# Fitting a nanobody to ribosome-binding factor A

This site on bacterial ribosome-binding factor A asks a binder to handle several kinds of chemistry at once. An arginine-rich helix lies beside strands that mix small hydrophobic side chains, acidic groups and accessible backbone, while another helix presents aromatic and aliphatic surface. Covering the greasy parts means also burying polar groups, which need partners to replace the water they lose.

Target sequence: MNGCSRVKRVGSLLRREISLVLRDRVKDPRVREVVVTGVDVSEDLRYARAYVSVMGSPQEQRDAIEGLNRASRFIRAELGRRLRIRRIPEIAFLRDTSFEYGAYIEELLRRVRGGG

Starting nanobody (VHH): QVQLQESGGGLVQPGSSLRLSCAASGFTFDDYLMHWVRQAPGKGPEWVSIIDPDSIQTNYATSVKGRFSISRDNPSKTLYLQMNSLRPEDSAVYYCARSAGPAGTFTSGGSKIDYRGQGTQVTVSS

A model of the two together, with the target as the first chain:
């Protein structure tokens, strides 16, 4: 509970705070239309993987992820100004593949039960 | 039990607006990423929009960007989709859906949808 719960809490905090930094501080239009869906943080808080939902063509998706990763040090610095935690992890941005359009969404709608 | 109940669909003319609502119960709505997904007859389903728990970030399929707006009201546990400048191509059953777990708790593979509502029919016809 303790270590795993702490890592999940930091992940949830980082998801929200990264979302704010992207909205307010990052000017690149290629990375302004992303949604941070989750953040995995290592137990020692050294490294984090931030998953993002990115829409568009495959090239637009690659450009967004590349832009986010190029901005990663800037984003980490901004988080350092916003947060009072002992260590801000190094952040790698990864595409959230859960929302690839087409066959995947079709399978989800077929398998997911209606509410109730 | 998780319940999602959509409403607000109907038959409208091209160029019209509609606002869809989705009432959520049985889970901590405030903590979840929420989605709209649609499916037209004889076609595969299409993801429409996503909103994070705090309404900080939203995104849209390119086919609806600039015309549709997703929002949520966490106190009333309600998700919305404002649909403007409706086109015949927007005719579909629209589903409200939630991610498979509170935002920020996902491990590899990212967020998935695990529940959807019964859907509300939108028909855009002259």
């Amino acid at each position: 509970m303790n270590g795993c719960s702490r890592v999940k809490r930091v992940g949830s905090l980082l998801r929200r705070e990264i979302s704010l930094v992207l909205r307010d501080r990052v000017k690149d239009p290629r990375v302004r239309e992303v949604v941070v869906t989750g953040v995995d943080v290592s137990e020692d808080l050294r490294y984090a993987r931030a998953y993002v939902s990115v829409m568009g063509s495959p090239q637009e998706q690659r450009d967004a992820i590349e832009g986010l990763n190029r901005a990663s040090r800037f984003i980490r610095a901004e988080l350092g100004r916003r947060l009072r935690i002992r260590r801000i992890p190094e952040i790698a941005f990864l595409r959230d593949t859960s929302f690839e359009y087409g066959a995947y969404i079709e399978e989800l709608l077929r398998r997911v039960r209606g509410g109730g | 039990q998780v319940q999602l109940q959509e409403s607000g669909g109907g038959l409208v003319q091209p160029g019209s607006s509609l606002r869809l609502s989705c009432a959520a119960s049985g889970f901590t709505f405030d903590d979840y990423l929420m989605h709209w997904v649609r499916q037209a007859p004889g076609k595969g389903p299409e993801w429409v929009s996503i909103i994070d728990p705090d309404s900080i970030q939203t995104n849209y399929a390119t086919s609806v960007k600039g015309r549709f707006s997703i929002s949520r009201d966490n106190p009333s546990k309600t998700l919305y989709l404002q649909m403007n400048s409706l086109r015949p191509e927007d005719s579909a059953v629209y589903y409200c859906a939630r991610s498979a777990g509170p935002a920020g708790t996902f491990t590899s593979g990212g967020s998935k949808i695990d529940y959807r509502g019964q859907g509300t029919q939108v028909t855009v016809s002259s």

All structures and binding outcomes here are inferred by computation, not measured. Numbering runs sequentially along each chain, without an antibody scheme. Each round tests binder mutations against the working design, meaning the best so far.

## Round 1: P53→W + Q57→M

P53→W + Q57→M is predicted to leave binding on par with the starting design. In CDR2, M57 gives up glutamine's hydrogen bonds to target S19 and the V34 and V36 backbone, but adds packing on L22 and V34. Binder W53 reaches target R15 and T37, while binder D54 loses its R15 salt bridge. The gains and losses may cancel, and neither mutation is kept.

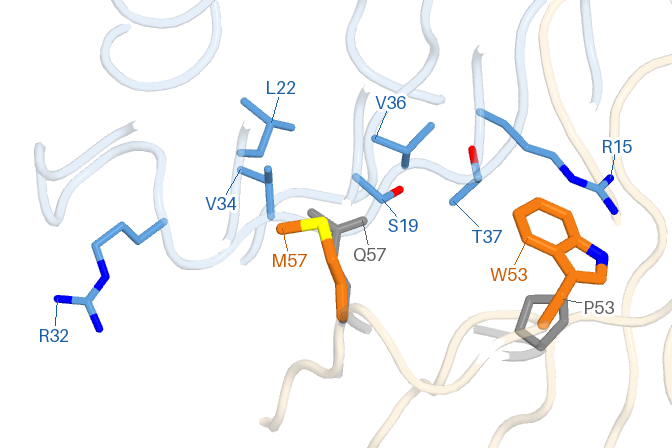
Q57→M and P53→W near target R15, S19, L22 and T37, with old side chains gray, new ones orange and target residues blue. Dashes in these pictures mark polar contacts in a single prediction; the discussion ignores those that don't recur across predictions.

## Round 2: D54→E + G110→R

With D54→E + G110→R, the predicted verdict is improved binding. The longer acid in CDR2 keeps the salt bridge to target R15 and now only packs against R16. In CDR3, R110 gains a backbone hydrogen bond to target S98, and framework R116 picks up target L108. Either mutation could be responsible, and both enter the working design.

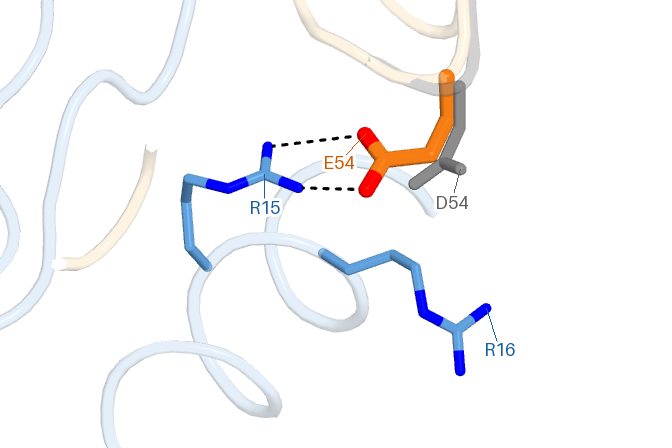
D54→E beside target R15 and R16.

## Round 3: I56→R + Q57→W

The I56→R + Q57→W variant is modelled as a far weaker binder than the working design. Binder I56 had rested on target S19, L20 and R23, next to Q57's hydrogen bonds. The variant cannot be placed reliably, so charge repulsion near R23 and crowding by tryptophan are only guesses. The pair is dropped.

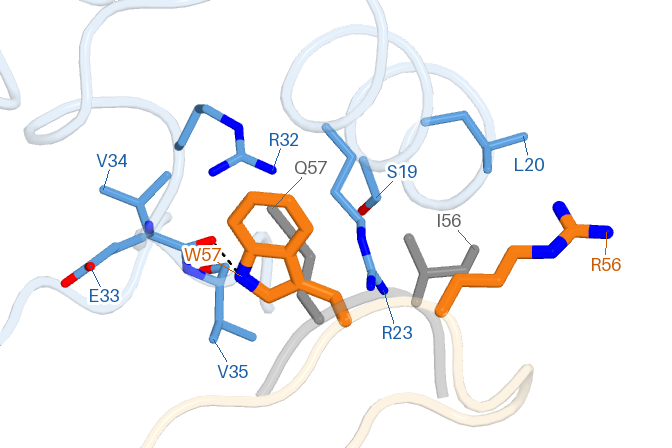
I56→R and Q57→W with target S19, L20, R23 and V35.

## Round 4: N59→K + K112→Q

N59→K + K112→Q is expected to make binding inferior, and is not kept. In CDR2, K59 lies against target E33 and V35, but forms no salt bridge to replace asparagine's hydrogen bond to the E33 backbone. Opposite charges do not pair just because they are close. In CDR3, Q112 retains target Y104 but loses Y101.

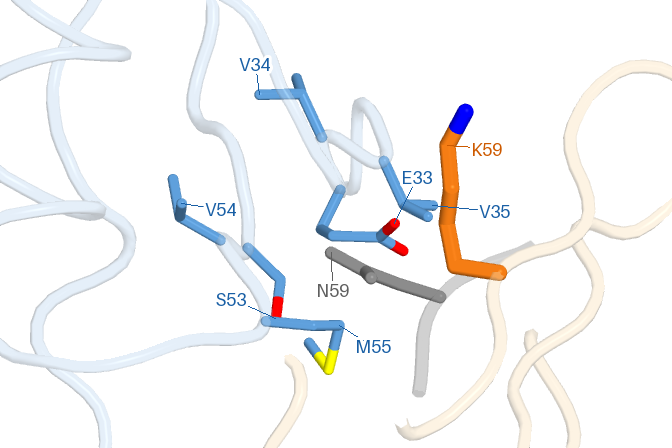
N59→K near target E33, V35 and M55.

## Round 5: L33→T + P53→D

If L33→T + P53→D is introduced, predicted binding is severely impaired. In CDR1, threonine loses leucine's packing on target T37. Binder D53 and D52 both pair with target R15, while binder E54 switches to target R16. Three consecutive acids may be costly to bury despite their salt bridges, though the lost packing could also matter. Both mutations are discarded.

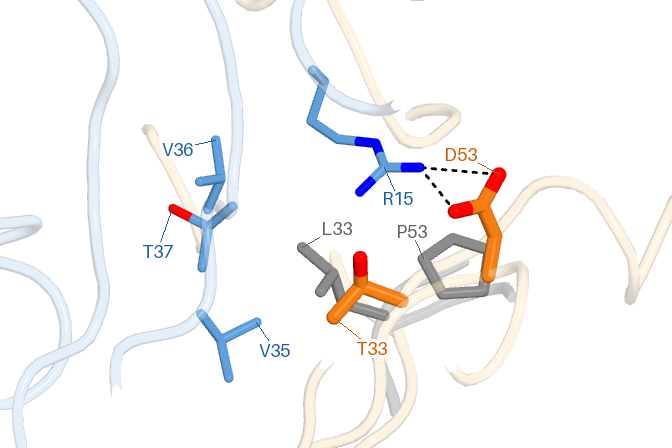
L33→T and P53→D with target R15, V35, V36 and T37.

## Round 6: N59→F + R110→L

Set against the working design, N59→F + R110→L is a much weaker binder in the model. Binder F59 spreads over target E33, V35, V54 and M55, and binder L110 finds target Y51. The hydrogen bonds these positions made to E33 and S98 disappear, and the added hydrophobic contact apparently does not compensate. Neither mutation stays.

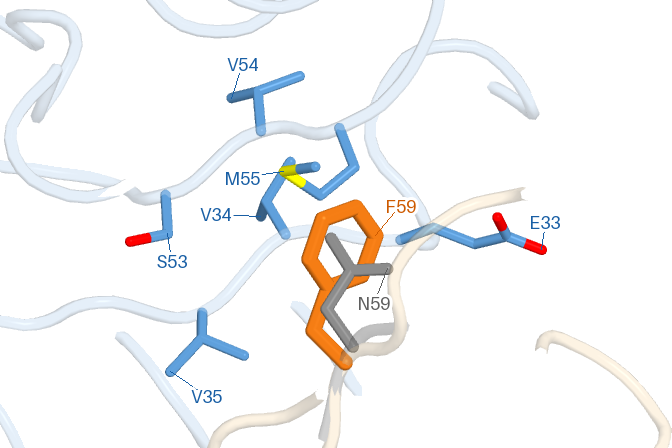
N59→F among target E33, V35, V54 and M55.

## Round 7: I50→T + S111→Y

I50→T + S111→Y leaves computed binding about level with the working design, which is retained. In CDR2, T50 keeps target V35 but loses F99. In CDR3, Y111 exchanges serine's contacts, including a hydrogen bond to target D96, for packing on target Y101 and Y104. This looks like an even trade.

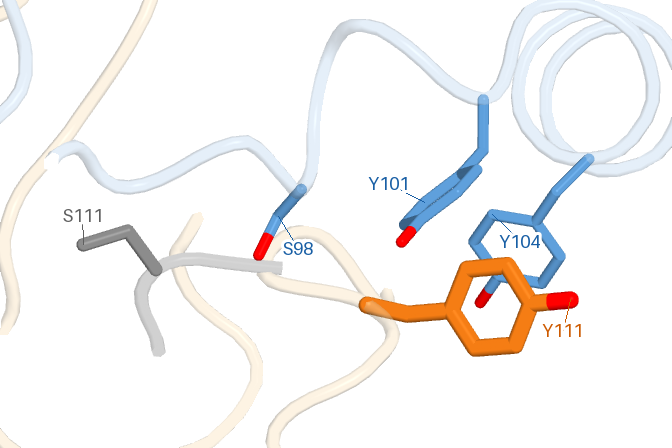
S111→Y near target S98, Y101 and Y104, with the old binder laid onto the new pose.

## Round 8: I56→M + Q57→I

For I56→M + Q57→I, the prediction is a large loss of binding, so the pair is rejected. Again no trustworthy pose emerges to show what replaces the CDR2 contacts around target S19. Since position 57 accepts methionine in round 1, suspicion falls on losing binder I56, although a branched residue at 57 could also fit poorly.

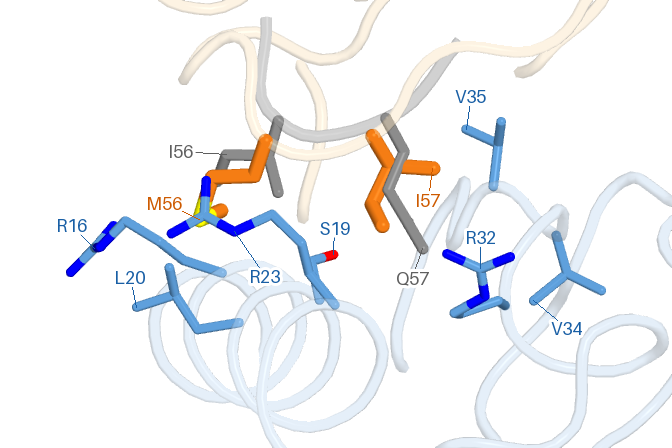
I56→M and Q57→I beside target S19, L20, R23 and V35.

## Round 9: S99→Q + A103→S

The S99→Q + A103→S variant is a stronger predicted binder than the working design. In CDR3, S99 had no stable partner, whereas the longer glutamine hydrogen-bonds to the backbone of target T37. Binder S103 replaces alanine's packing on target R15 with a backbone hydrogen bond to it, and touches target S12. These polar contacts plausibly outweigh a few losses elsewhere. Both mutations carry forward.

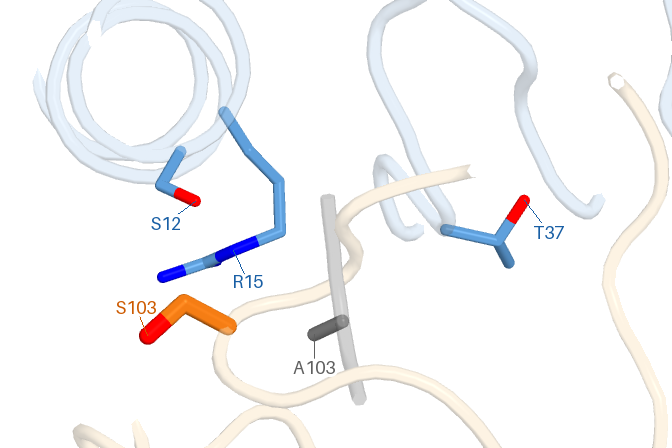
A103→S with target S12, R15 and T37.

## Round 10: P53→W + Y115→Q

P53→W + Y115→Q is predicted to make the binder inferior, and is set aside. Binder W53 again adds target T37 to its R15 contact, while Q115 in CDR3 only grazes target L108. The pose shifts, breaking binder E54's salt bridge to R15 and binder Q99's bond to T37. Accommodating the bulky ring may be the cause.

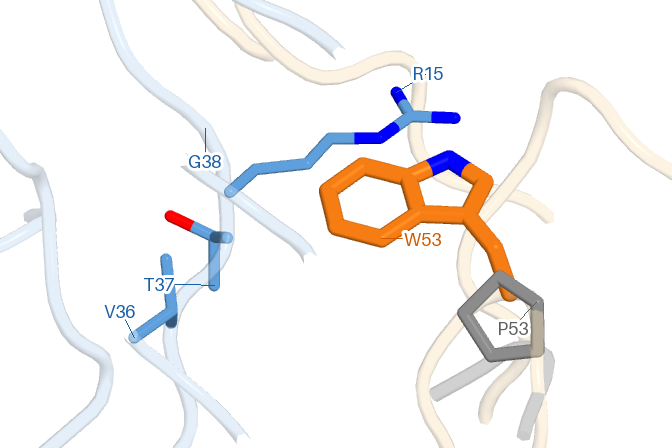
P53→W near target R15, V36, T37 and G38.

## Round 11: E54→D + D114→P

With E54→D + D114→P, the computed verdict is impairment. Binder D54 bridges both target R15 and R16 again, yet as in round 2, the design with glutamate fares better. Position 114 in CDR3 has no lasting target contact either way, but proline could strain the loop, and nearby binder S111 loses its bond to target D96. The working design stands.

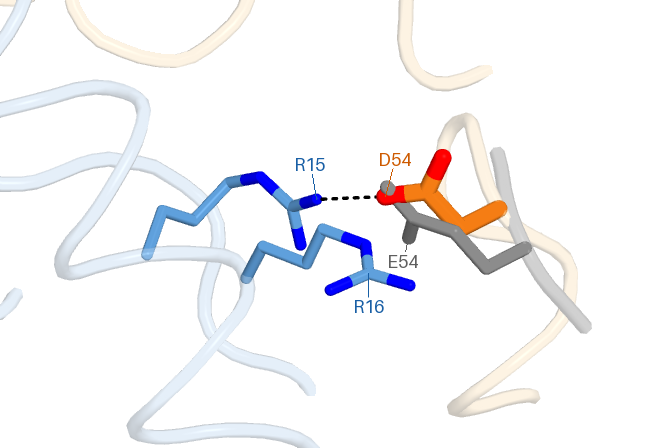
E54→D beside target R15 and R16.

## Round 12: Q57→A + S111→R

The Q57→A + S111→R variant is modelled as a stronger binder and becomes the working design. Binder R111 loses serine's bond to target D96 but gains a salt bridge to D40, packing on T37 and G38, and a backbone hydrogen bond to Y104. Binder F106 also gains target D40 and V41. Binder A57 keeps only target V35, so glutamine's hydrogen bonds appear dispensable here. The contacts point to arginine as the source of the gain, but it is not tested alone.

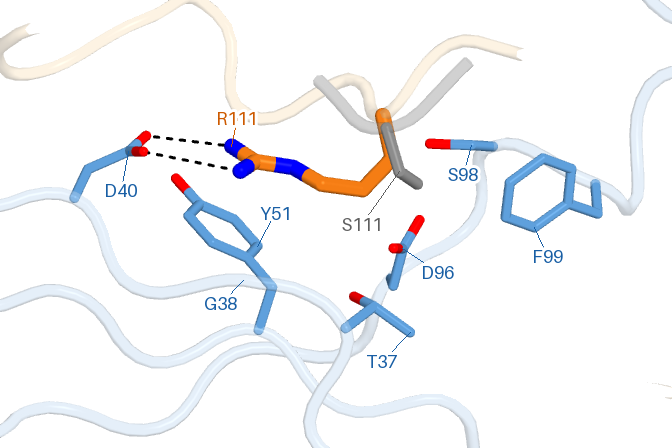
S111→R among target T37, G38, D40, D96, S98 and F99.

## Round 13: L33→V + F106→M

L33→V + F106→M is expected to put binding below that of the working design. In CDR3, F106 had covered target D40, V41, S42, Y47, A48 and R49, whereas methionine merely brushes D40. Binder position 33 is marginal before and after, so losing the flat aromatic face is the likelier explanation. Neither mutation is kept.

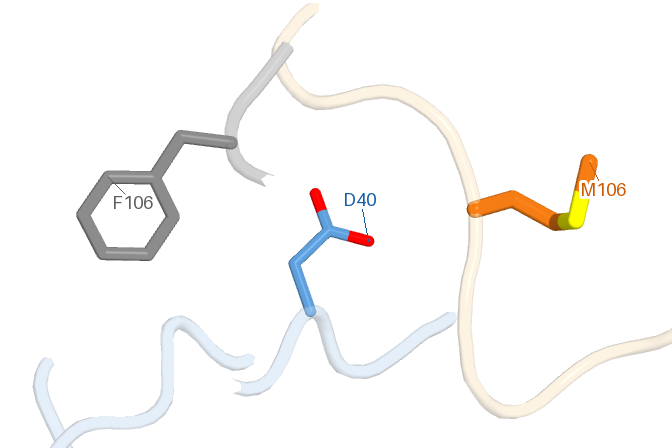
F106→M near target D40, with the old binder laid onto the new pose.

## Round 14: L33→Y + Q99→W

Introducing L33→Y + Q99→W impairs predicted binding. Binder Y33 makes new hydrogen bonds to target R15 and the V36 backbone, while binder W99 trades glutamine's bond to target T37 for packing on T37 and F99. The pose moves, and binder F106 slides off target V41 and S42. Two larger rings may be too much to accommodate, and both are dropped.

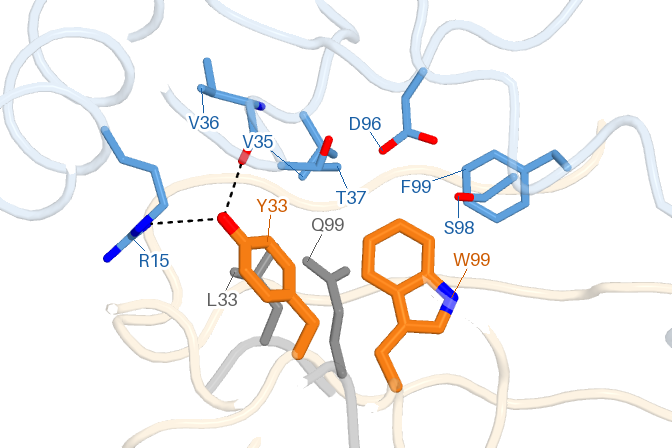
L33→Y and Q99→W with target R15, V36, T37 and F99.

## Round 15: G101→L + P102→R

The G101→L + P102→R variant is computed to be a weaker binder and is discarded. In CDR3, L101 gains target R15, and R102 leaves target K8 to pair backbone to backbone with T37 and lie against G38 and Y51. Meanwhile binder Q99 loses its T37 bond and binder R111 its D40 salt bridge, suggesting competition for an already occupied strand.

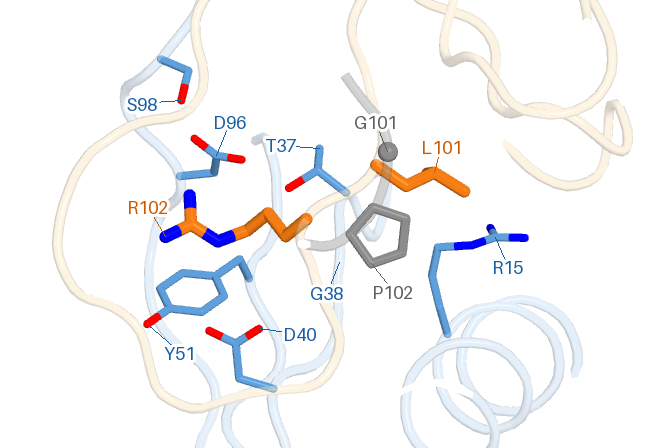
G101→L and P102→R near target R15, T37, G38, D40 and Y51.

## Round 16: P53→F + K112→W

P53→F + K112→W is predicted to make the binder far inferior. Binder F53 contacts target R16 where proline met R15, and binder W112 settles on target Y104, which lysine hardly reached. The salt bridges from binder E54 to target R15 and from binder R111 to target D40 both vanish, which may explain the size of the drop. The pair is rejected.

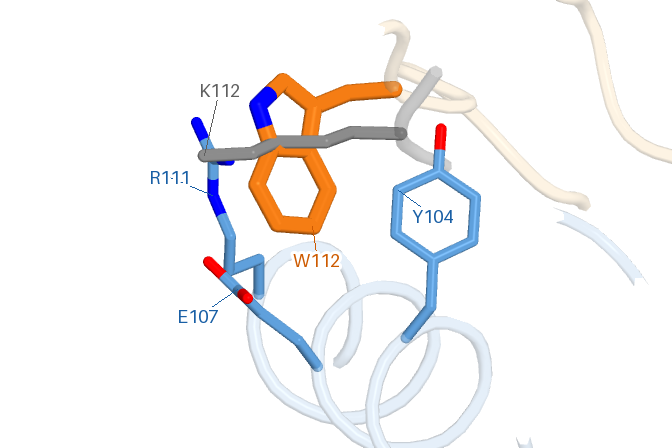
K112→W beside the target's Y104, E107 and R111.

## Round 17: L33→Y + T58→G

With L33→Y + T58→G, the modelled result is poorer binding, so neither stays. Binder Y33 again hydrogen-bonds to target R15 and V36, and position 58 remains peripheral. However, binder P53, A57 and N59 lose their packing on target R15, V35 and M55, respectively. Glycine may loosen CDR2, or tyrosine may push it aside.

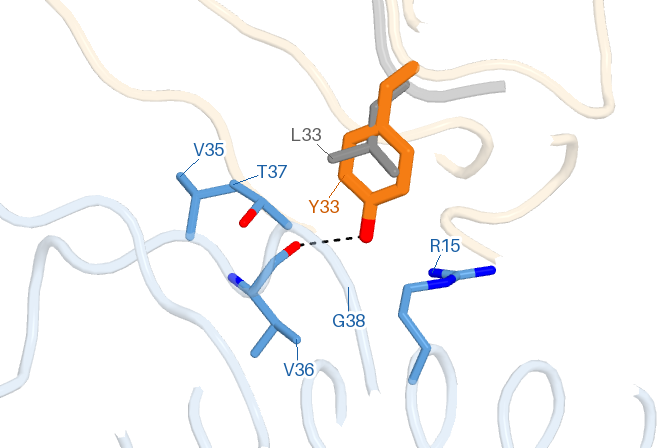
L33→Y with target R15, V35, V36 and T37.

## Round 18: Q99→R + R111→E

Against the working design, Q99→R + R111→E is a weaker predicted binder and is not adopted. Binder R99 gains a salt bridge to target D96 but loses the T37 backbone bond. Binder E111 retains only its backbone hydrogen bond to target S98. An acid probably suits the region between target D40 and D96 poorly, and relocating the positive charge does not make up for it.

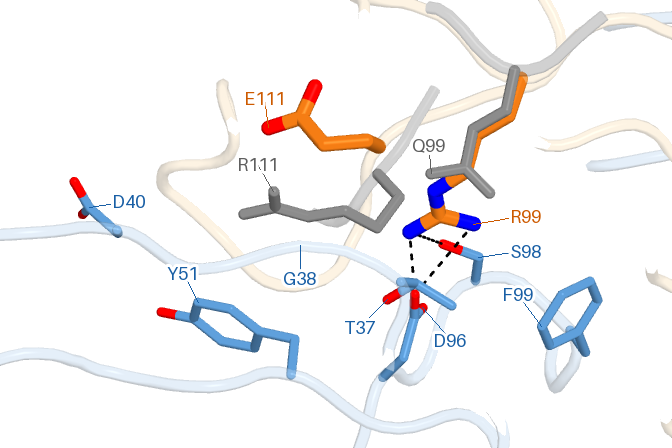
Q99→R and R111→E among target T37, D40, D96 and S98.

## The final design: D54→E + Q57→A + S99→Q + A103→S + G110→R + S111→R

The best design comes from round 12 and includes the mutations from rounds 2 and 9. It is predicted to bind far better than the start, with a confidently modelled interface.

Final sequence: QVQLQESGGGLVQPGSSLRLSCAASGFTFDDYLMHWVRQAPGKGPEWVSIIDPESIATNYATSVKGRFSISRDNPSKTLYLQMNSLRPEDSAVYYCARQAGPSGTFTSGRRKIDYRGQGTQVTVSS

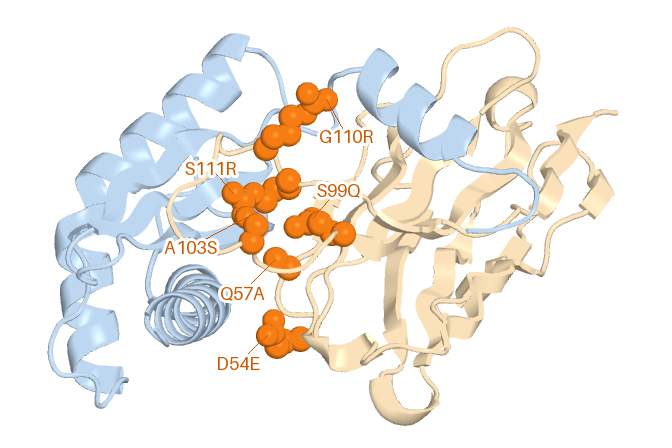
The whole final complex, with the target pale blue, the binder pale orange and side chains that differ from the start as orange spheres.

## What this target wants

Because mutations come in pairs, preferences at single positions are inferences. In CDR3, the predictions favor arginine at 111 to reach target D40, glutamine at 99 to bond with the target T37 backbone, and an aromatic ring at 106 to cover the neighboring strands. Binder R110 ends up against target Y101 and Y104.

In CDR2, they favor proline at 53 and glutamate at 54 facing target R15, isoleucine at 56 against the same helix, and asparagine at 59 for the target E33 backbone. Alanine suffices at 57. Framework P45, W47, Y95 and R116 cover the target's hydrophobic surface around F99, I105 and L109, though they are never varied.

The predictions disfavor designs that replace binder L33, I56 or N59, put an acid at 53 or 111, or add bulk at 99, 101 and 102. Extra contacts often come at the expense of existing ones, so check what each new side chain displaces as carefully as what it touches.